The binder covers a mostly helical surface of its target, a phage gp6-like head-tail connector protein. Aromatic and aliphatic side chains make up much of this patch, alongside several glutamates, lysines and a glycine-rich helix end.

Target sequence: MPSVTADQIRKRLGLTAADISDEDVLAFRDEAAAWLSEEIDKTLNAEDCTEAEANAIRNLAAIYCYCKVSGGSAVGLDFSVGDLRVSPNAGKQLEFLKGQVERFIARHKRFGIIFSEAP

Starting binder, a 64-residue miniprotein: DDEEDSFAEFLLRLMLKTKNPKAMENMLRFLERRGFNGGYPNSRRYRRYVKRIKRKLRRMERES

Folding the sequences together gives this model.
Amino acid sequence: MPSVTADQIRKRLGLTAADISDEDVLAFRDEAAAWLSEEIDKTLNAEDCTEAEANAIRNLAAIYCYCKVSGGSAVGLDFSVGDLRVSPNAGKQLEFLKGQVERFIARHKRFGIIFSEAP
Amino acid sequence: DDEEDSFAEFLLRLMLKTKNPKAMENMLRFLERRGFNGGYPNSRRYRRYVKRIKRKLRRMERES
Repeated sequence: MPSVTADQIRKRLGLTAADISDEDVLAFRDEAAAWLSEEIDKTLNAEDCTEAEANAIRNLAAIYCYCKVSGGSAVGLDFSVGDLRVSPNAGKQLEFLKGQVERFIARHKRFGIIFSEAP
Repeated sequence: DDEEDSFAEFLLRLMLKTKNPKAMENMLRFLERRGFNGGYPNSRRYRRYVKRIKRKLRRMERES
């Protein structure tokens, strides 16, 4: 039974514990779960959820974390600490994570698009 | 022309329902630092949404 951990979230974008603490990551994880719960009208539990739900929470939480690291970890400083993999490719990775979250929402809305598949 | 930065629109949508003021502040700072303005600096719709989100954020930070 999947449980969403801080390390799993960090790995989506190559972040480390030095970039963002467990406390912050888990706060963003809980925010991601709450946000997704409203979108699909189902209460998600990041510590007891399906693999699809866990994946969506990890991906959205990673977006929250990235915005903190790139914008907040260098208050008054630019994100220029020599971490090129985060800066030059961030847009494409973020679009990928966004797409995965949107696909999850589309599949799991309460009125899901279609239940009537012809067998 | 399309909204060339669909990630920026996603973040705005995300912020409308985000309840963590630090998460909101981080996302606004990210948009400003990335130069998202290059795609929509004069968009009245975008400026109105950003203004509303900034007002909400200031309120939340006072009340937290």

All structures and outcomes here come from computation, and none has been measured in an experiment.

At the start, the binder's first helix lays F7, F10, L11 and L14 against the target. A loop carrying T18, K19 and N20 passes target E31, and the second helix runs from target F28 and Y64 toward G71. Each trial edits the parent sequence, meaning the best design so far.

## Trial 1: R13->D

Can R13->D be regarded as beneficial for engagement of the target?

Result: No, it is predicted to be highly detrimental. Binder R13, in the first helix, only grazes target W35, E39, E102 and I105, yet the variant has no reliable bound arrangement. A negative charge so close to those glutamates probably causes repulsion.

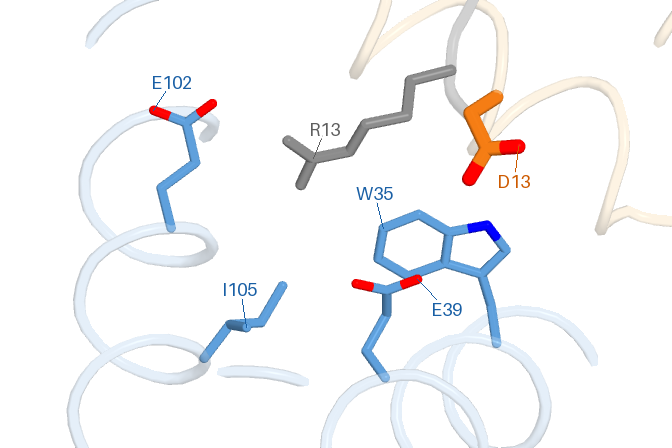
R13->D laid onto the parent's pose, with the old side chain gray, the new one orange, and target W35, E39, E102 and I105 blue. In every panel, a dashed line is a polar contact in that particular model; the text counts only contacts that most of the models share.

## Trial 2: L14->V

What is the verdict on L14->V: tighter, looser or the same binding?

Result: About the same, as modelled, so leucine stays. Valine keeps this first-helix position's backbone hydrogen bond to target W35 and its packing against W35 and Y64. It no longer reaches target L60, which suggests that contact is dispensable.

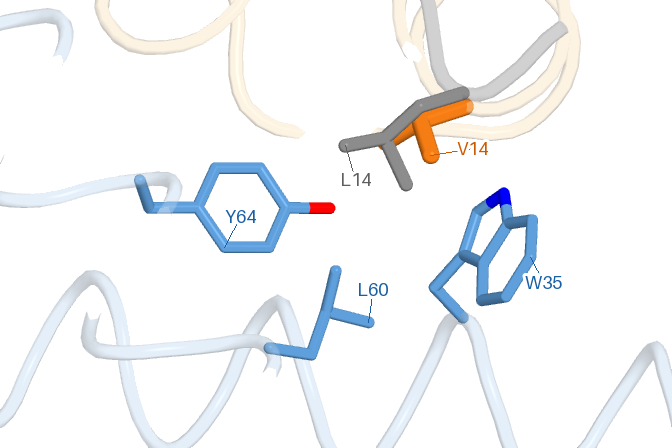
L14->V beside target W35, L60 and Y64.

## Trial 3: K19->R

In terms of binding, is K19->R an improvement or a regression over the parent sequence?

Result: A predicted improvement, and it is carried forward. This loop residue keeps its backbone hydrogen bond to target E31 but gives up its salt bridge with E38, while binder E3 comes to rest on target E95. These changes do not clearly explain the gain.

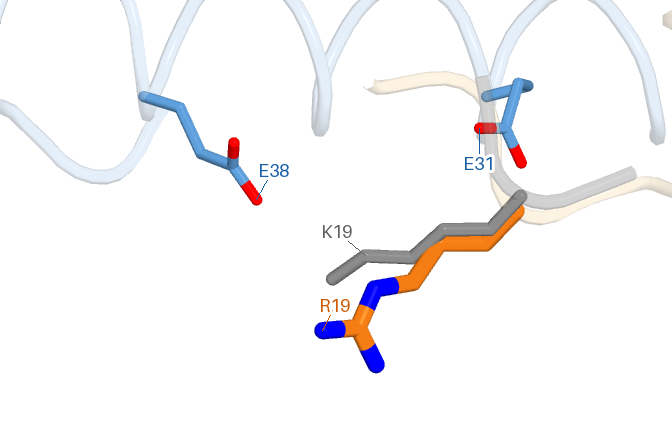
K19->R near target E31 and E38.

## Trial 4: L14->E/A23->M

What happens to binding when the binder carries L14->E/A23->M?

Result: Predicted binding deteriorates sharply, and no convincing complex emerges. Glutamate puts a charge where leucine meets target W35, L60 and Y64. Methionine adds bulk where the second helix sits against target F28 and Y64. Either could be responsible.

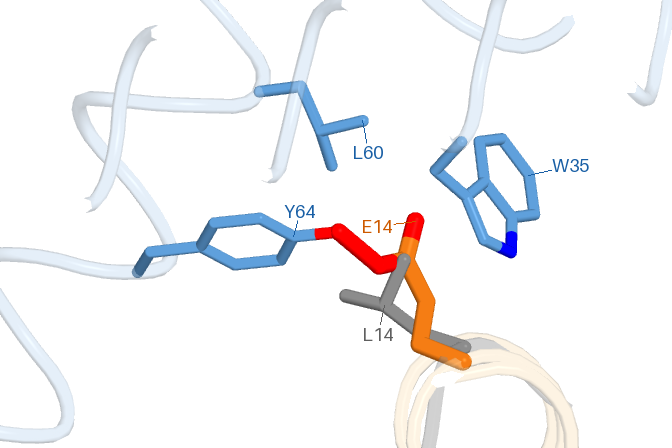
L14->E with target W35, L60 and Y64.

## Trial 5: F7->E

Is F7->E deleterious to binding of the target?

Result: No, it is predicted to be neutral, and it is not kept. Binder F7 lies against target I63, L94 and K98. Glutamate retains L94 and hydrogen-bonds to the backbone of target E95, despite their like charges. New contacts from binder F30 to target L94, and from binder R33 to the backbone of target G71, may offset the missing ring.

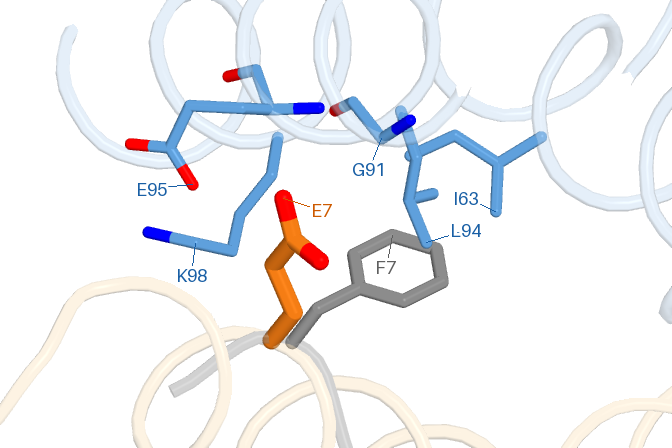
F7->E among target I63, L94, E95 and K98.

## Trial 6: L11->F/R29->Q

Does the L11->F/R29->Q variant gain or lose affinity for the target?

Result: It loses a great deal of predicted affinity and cannot be placed with confidence. In the parent sequence, L11 touches target C67, and R29, in the second helix, lies over target G71 and G72. The larger ring may crowd the interface, but the effects of the two edits cannot be separated.

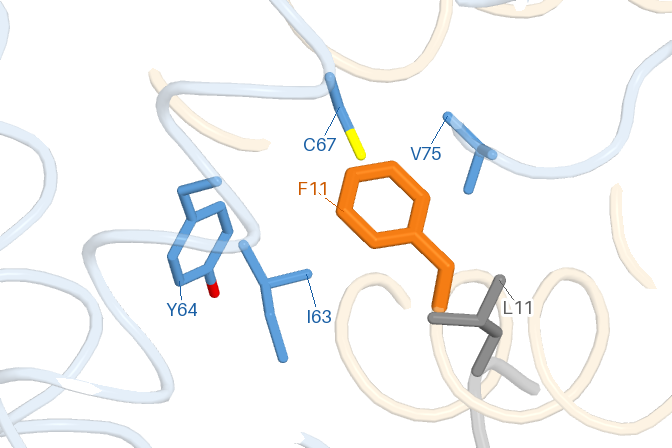
L11->F near target I63, Y64, C67 and V75.

## Trial 7: L11->K

Can L11->K be regarded as beneficial for engaging the target?

Result: No, it is computed to be very detrimental. Lysine replaces the leucine resting on target C67, and the binder no longer docks reliably. The likely cost is burying a charge at a nonpolar contact.

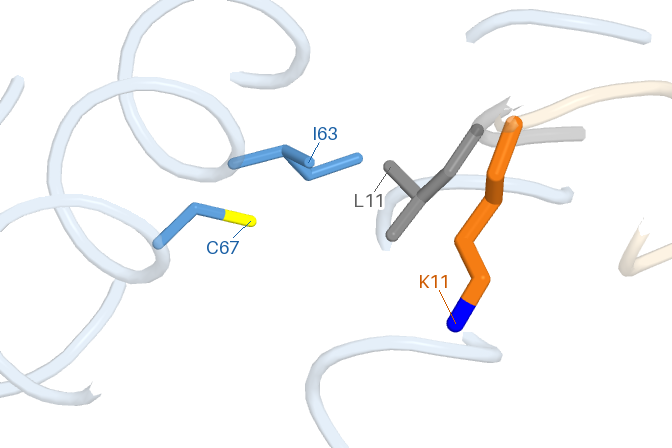
L11->K laid onto the parent's pose, beside target I63 and C67.

## Trial 8: F7->L/T18->V

Is binding tighter, looser or the same with F7->L/T18->V?

Result: Much looser, by prediction, with no dependable pose. Leucine removes the ring lying on target I63, L94 and K98. Valine removes the hydroxyl with which the binder's loop can hydrogen-bond to target Y64. Since position 7 tolerates glutamate, suspicion leans toward valine, though this pair cannot settle the matter.

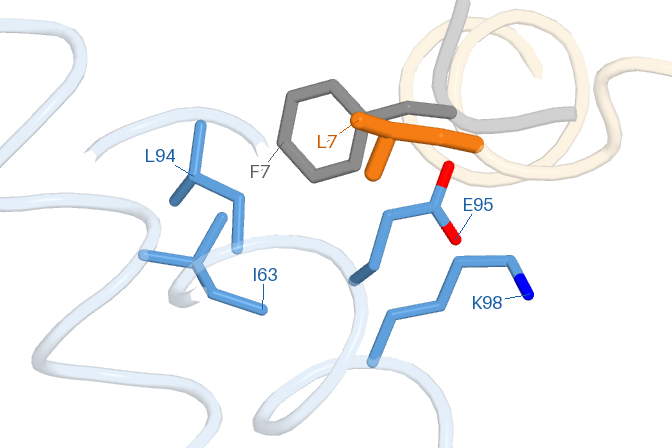
F7->L with target I63, L94, E95 and K98.

## Trial 9: E3->L

Is E3->L an improvement or a regression in binding over the parent sequence?

Result: A computed improvement, and it joins R19 in the parent sequence. Position 3, in the N-terminal loop, shifts from target E95 to L94, plausibly trading charge repulsion for hydrophobic contact. Binder E4 gains packing and a backbone hydrogen bond with target E95, and binder R33 bonds to the backbone of target G71. Binder S6 loses its bond to target K98.

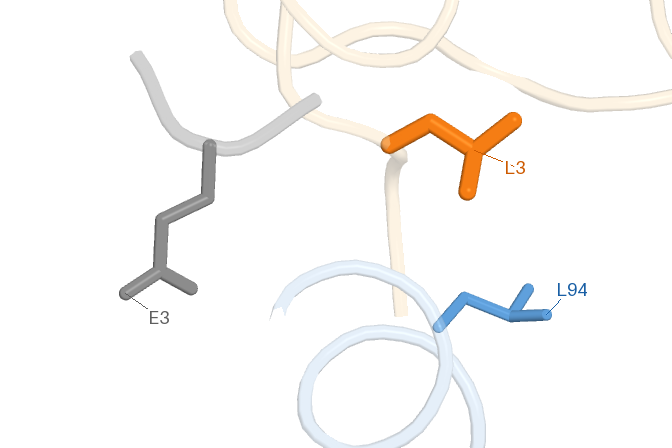
E3->L beside target L94, with the old binder laid onto the new pose.

## Trial 10: T18->V/N26->H

What happens to binding when the binder carries T18->V/N26->H?

Result: Modelled binding deteriorates greatly. Valine still touches target E31 and Y64 but lacks the hydrogen bond to Y64, and binder A23 loses contact with that tyrosine. In the second helix, histidine keeps target K68 and adds F28. The weakened hold on Y64 is a plausible cause, but neither edit is isolated here.

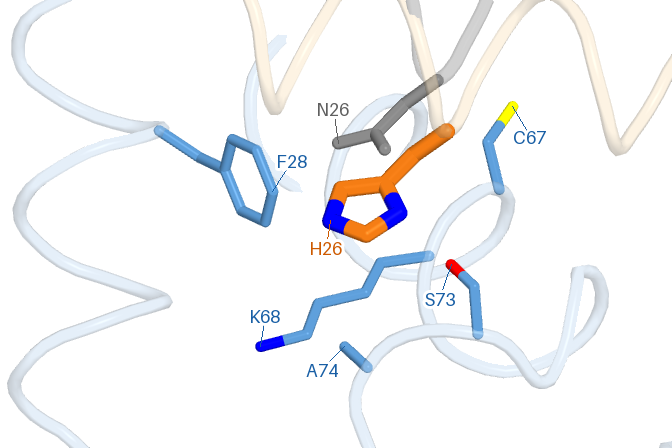
N26->H near target F28, C67 and K68.

## Trial 11: F10->H/F30->L

Is F10->H/F30->L deleterious to binding?

Result: Yes, it is predicted to be severely deleterious, leaving no trustworthy complex. Binder F10 nestles among target L60, K98, V101 and E102, while binder F30 covers target Y66, C67 and S70. A more polar ring at the first site, a smaller side chain at the second, or both, may undo that packing.

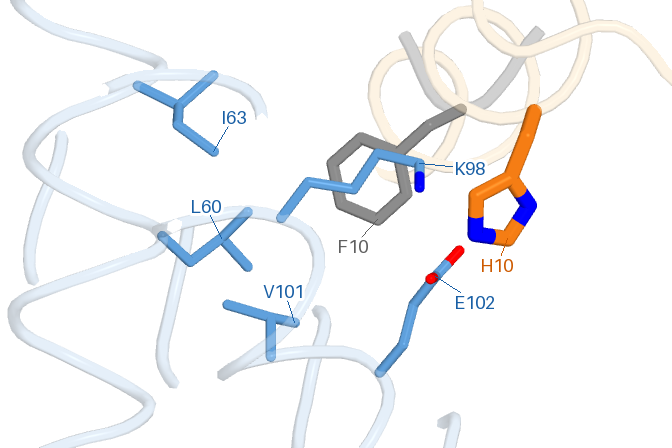
F10->H laid onto the parent's pose, among target L60, I63, K98, V101 and E102.

## Trial 12: L3->Q/A23->V

Does L3->Q/A23->V gain or lose affinity?

Result: It loses heavily in computed affinity. Glutamine leaves target L94 without finding a lasting partner, while valine still meets target F28 and Y64. Binder E4 parts from target E95, and binder T18 loses its hydrogen bond to target Y64. Both edited regions are disturbed, so both edits may contribute.

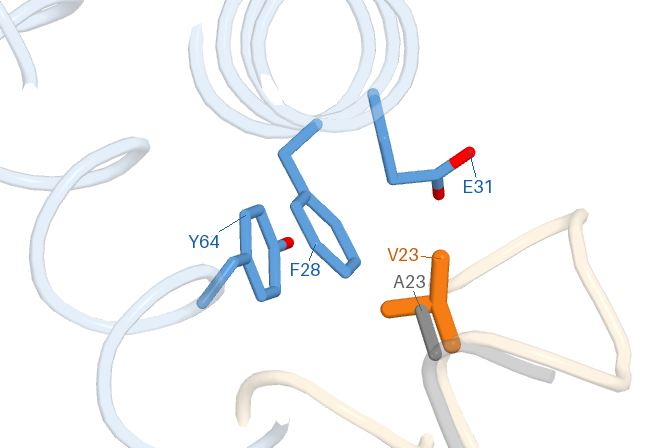
A23->V with target F28, E31 and Y64.

## Trial 13: T18->V

Can T18->V alone be regarded as beneficial for engagement of the target?

Result: No, it is predicted to be detrimental. Valine has nearly the shape of threonine and keeps the packing on target E31 and Y64, but its side chain cannot hydrogen-bond. Binder L14 and A23 also slip off Y64, and binder R33 loses its packing on target G71. The hydroxyl therefore seems to help seat both helices. Its loss may account for part of the larger drops in trials 8 and 10.

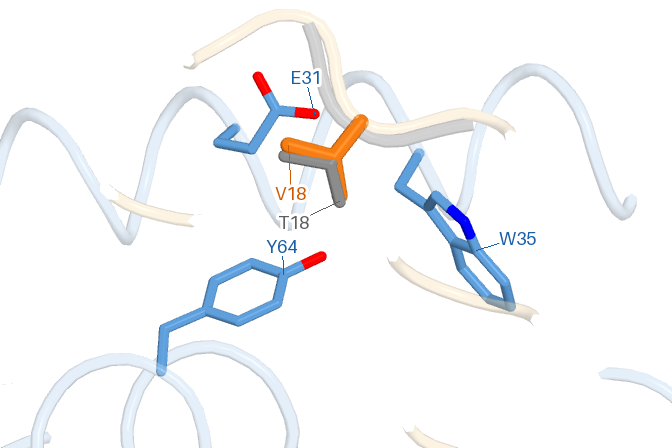
T18->V beside target E31, W35 and Y64.

## Trial 14: N20->K/N26->L

What is the verdict on N20->K/N26->L: tighter, looser or the same?

Result: Far looser, as modelled. Loop position 20 loses its backbone hydrogen bond to target E31, which lysine only brushes, and binder E4 loses its backbone bond to target E95. Leucine keeps target K68 and adds F28. A displaced loop could explain the drop, although leucine may share the blame.

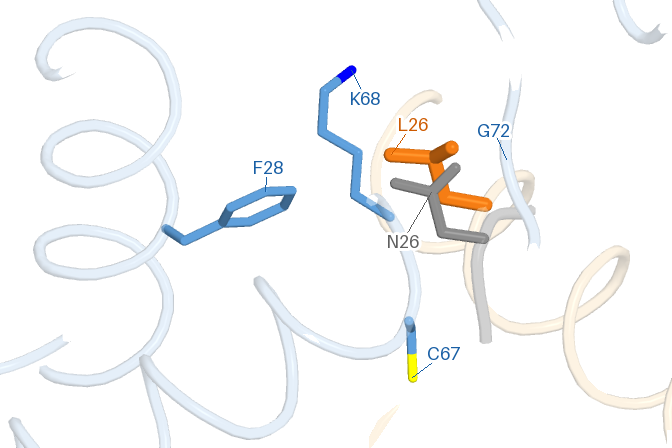
N26->L near target F28, C67, K68 and G72.

## Trial 15: L14->N/R34->K

For binding, is L14->N/R34->K an improvement or a regression?

Result: Neither; it is predicted to perform on par, and the parent sequence stays. Asparagine loses target L60, keeps W35 and Y64, and forms a hydrogen bond to Y64. That may compensate as binder T18 loses its own bond to the tyrosine. Binder L11 and A23 lose packing on target C67 and Y64 respectively, while binder S6 regains its bond to target K98. Position 34, in the second helix, has little target contact either way.

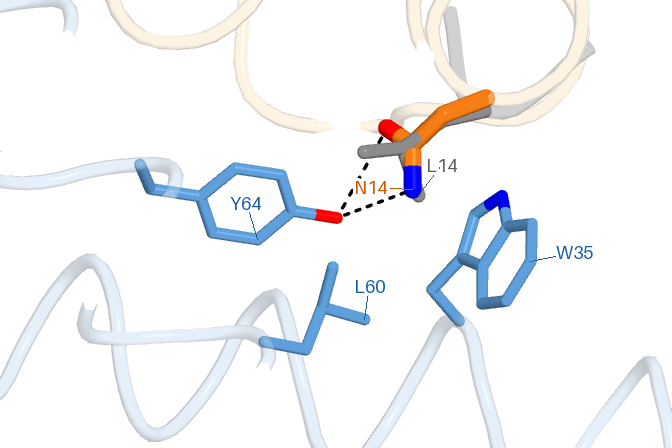
L14->N with target W35, L60 and Y64.

## Trial 16: F36->R/S64->Q

What happens to binding when the binder carries F36->R/S64->Q?

Result: Binding is predicted to improve, and both edits are carried forward. Neither position 36, in the second helix, nor the C-terminal position 64 holds a lasting target contact before or after. Binder R33 gains a hydrogen bond to the backbone of target S70, while binder E4 lets go of target E95. The benefit seems indirect and cannot be assigned to either edit.

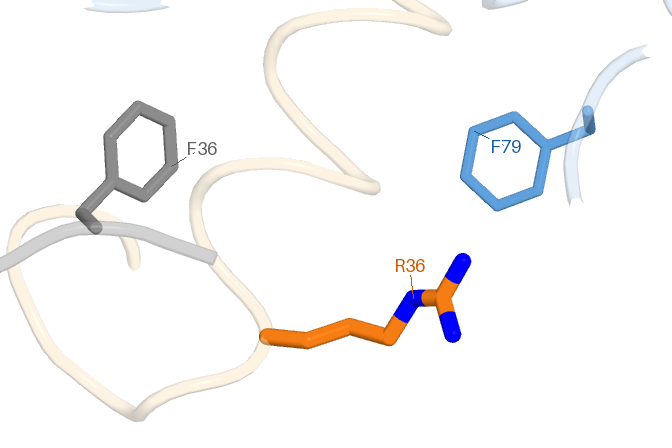
F36->R and target F79, with the old binder laid onto the new pose.

## Trial 17: N26->H

Is N26->H alone deleterious to binding?

Result: No, it is computed to be neutral, so asparagine stays. Histidine keeps target K68 and exchanges C67 for F28. This points to T18->V as the main liability in trial 10, though the parent sequence differs and the edits may interact.

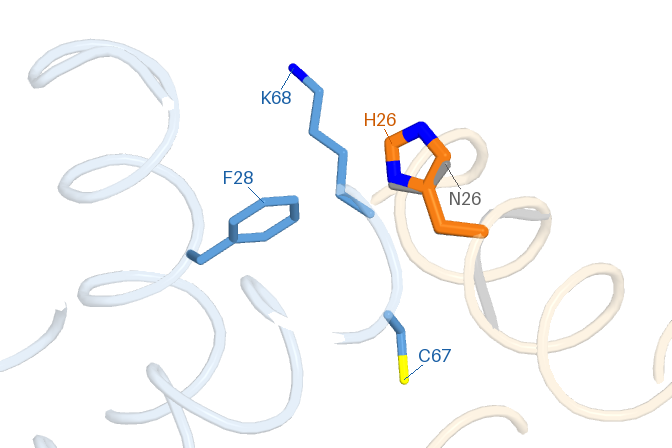
N26->H beside target F28, C67 and K68.

## Trial 18: F30->I/R33->A

Does F30->I/R33->A gain or lose affinity for the target?

Result: It loses predicted affinity. Isoleucine keeps target C67 and reaches S70 and G71, but leaves Y66. Alanine gives up arginine's hydrogen bonds to the backbone of target S70 and G71, at a helix end where exposed carbonyls generally suit a positive donor. Either loss may matter. New contacts from binder F10 to target I63 and from binder K17 to target E38 do not make up the difference.

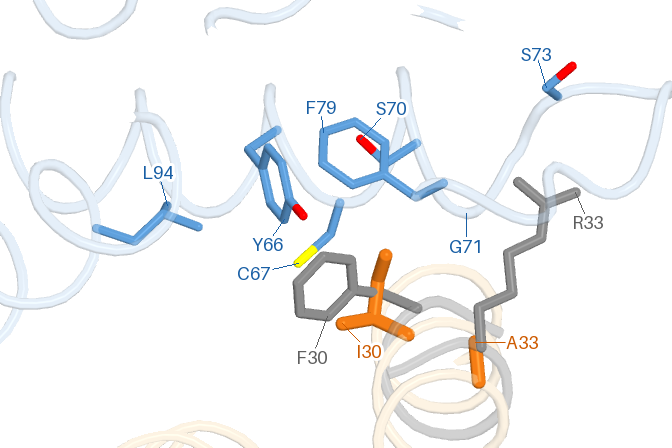
F30->I/R33->A with target Y66, C67, S70 and G71.

## What the target wants

The best design carries E3->L/K19->R/F36->R/S64->Q. It is predicted to bind far better than the start, and its interface is modelled with confidence.

Final sequence: DDLEDSFAEFLLRLMLKTRNPKAMENMLRFLERRGRNGGYPNSRRYRRYVKRIKRKLRRMEREQ

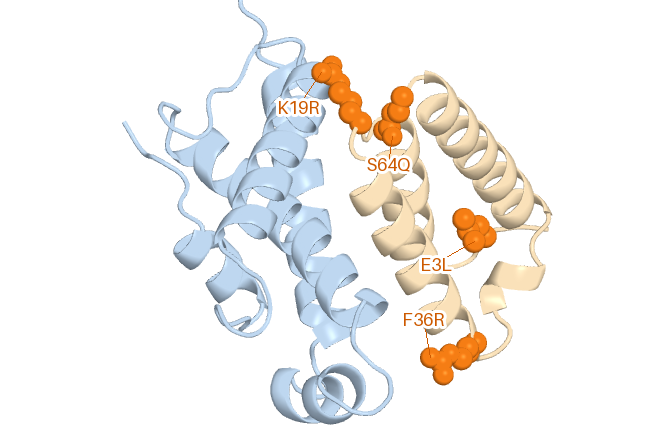
The whole final complex, with the target pale blue, the binder pale orange, and side chains that differ from the start as orange spheres.

The predictions favor a nonpolar core, with binder L11 on target C67, binder F10 by target L60 and V101, and binder F30 on target Y66. They also favor a small A23 against target F28 and Y64, although the evidence for positions 10, 23 and 30 comes only from paired edits. Binder M27 touches target Y64 and C67 but is untested.

Around that core, the favored design supplies polar partners. Binder T18 hydrogen-bonds to target Y64, the backbone of binder R19 and N20 holds target E31, and binder R33 bonds to the backbone of target S70 and G71. Positive charge suits the acidic edge, where binder R13 and K17 end up in salt bridges with target E102 and E39. Leucine is favored over glutamate at binder position 3, although its contact with target L94 does not persist in the final model.

Binder positions 7, 14 and 26 tolerate some substitutions, with no predicted gain. The clearest changes to avoid, by these predictions, are an acidic residue at 13, a charged residue at 11 and loss of the hydroxyl at 18.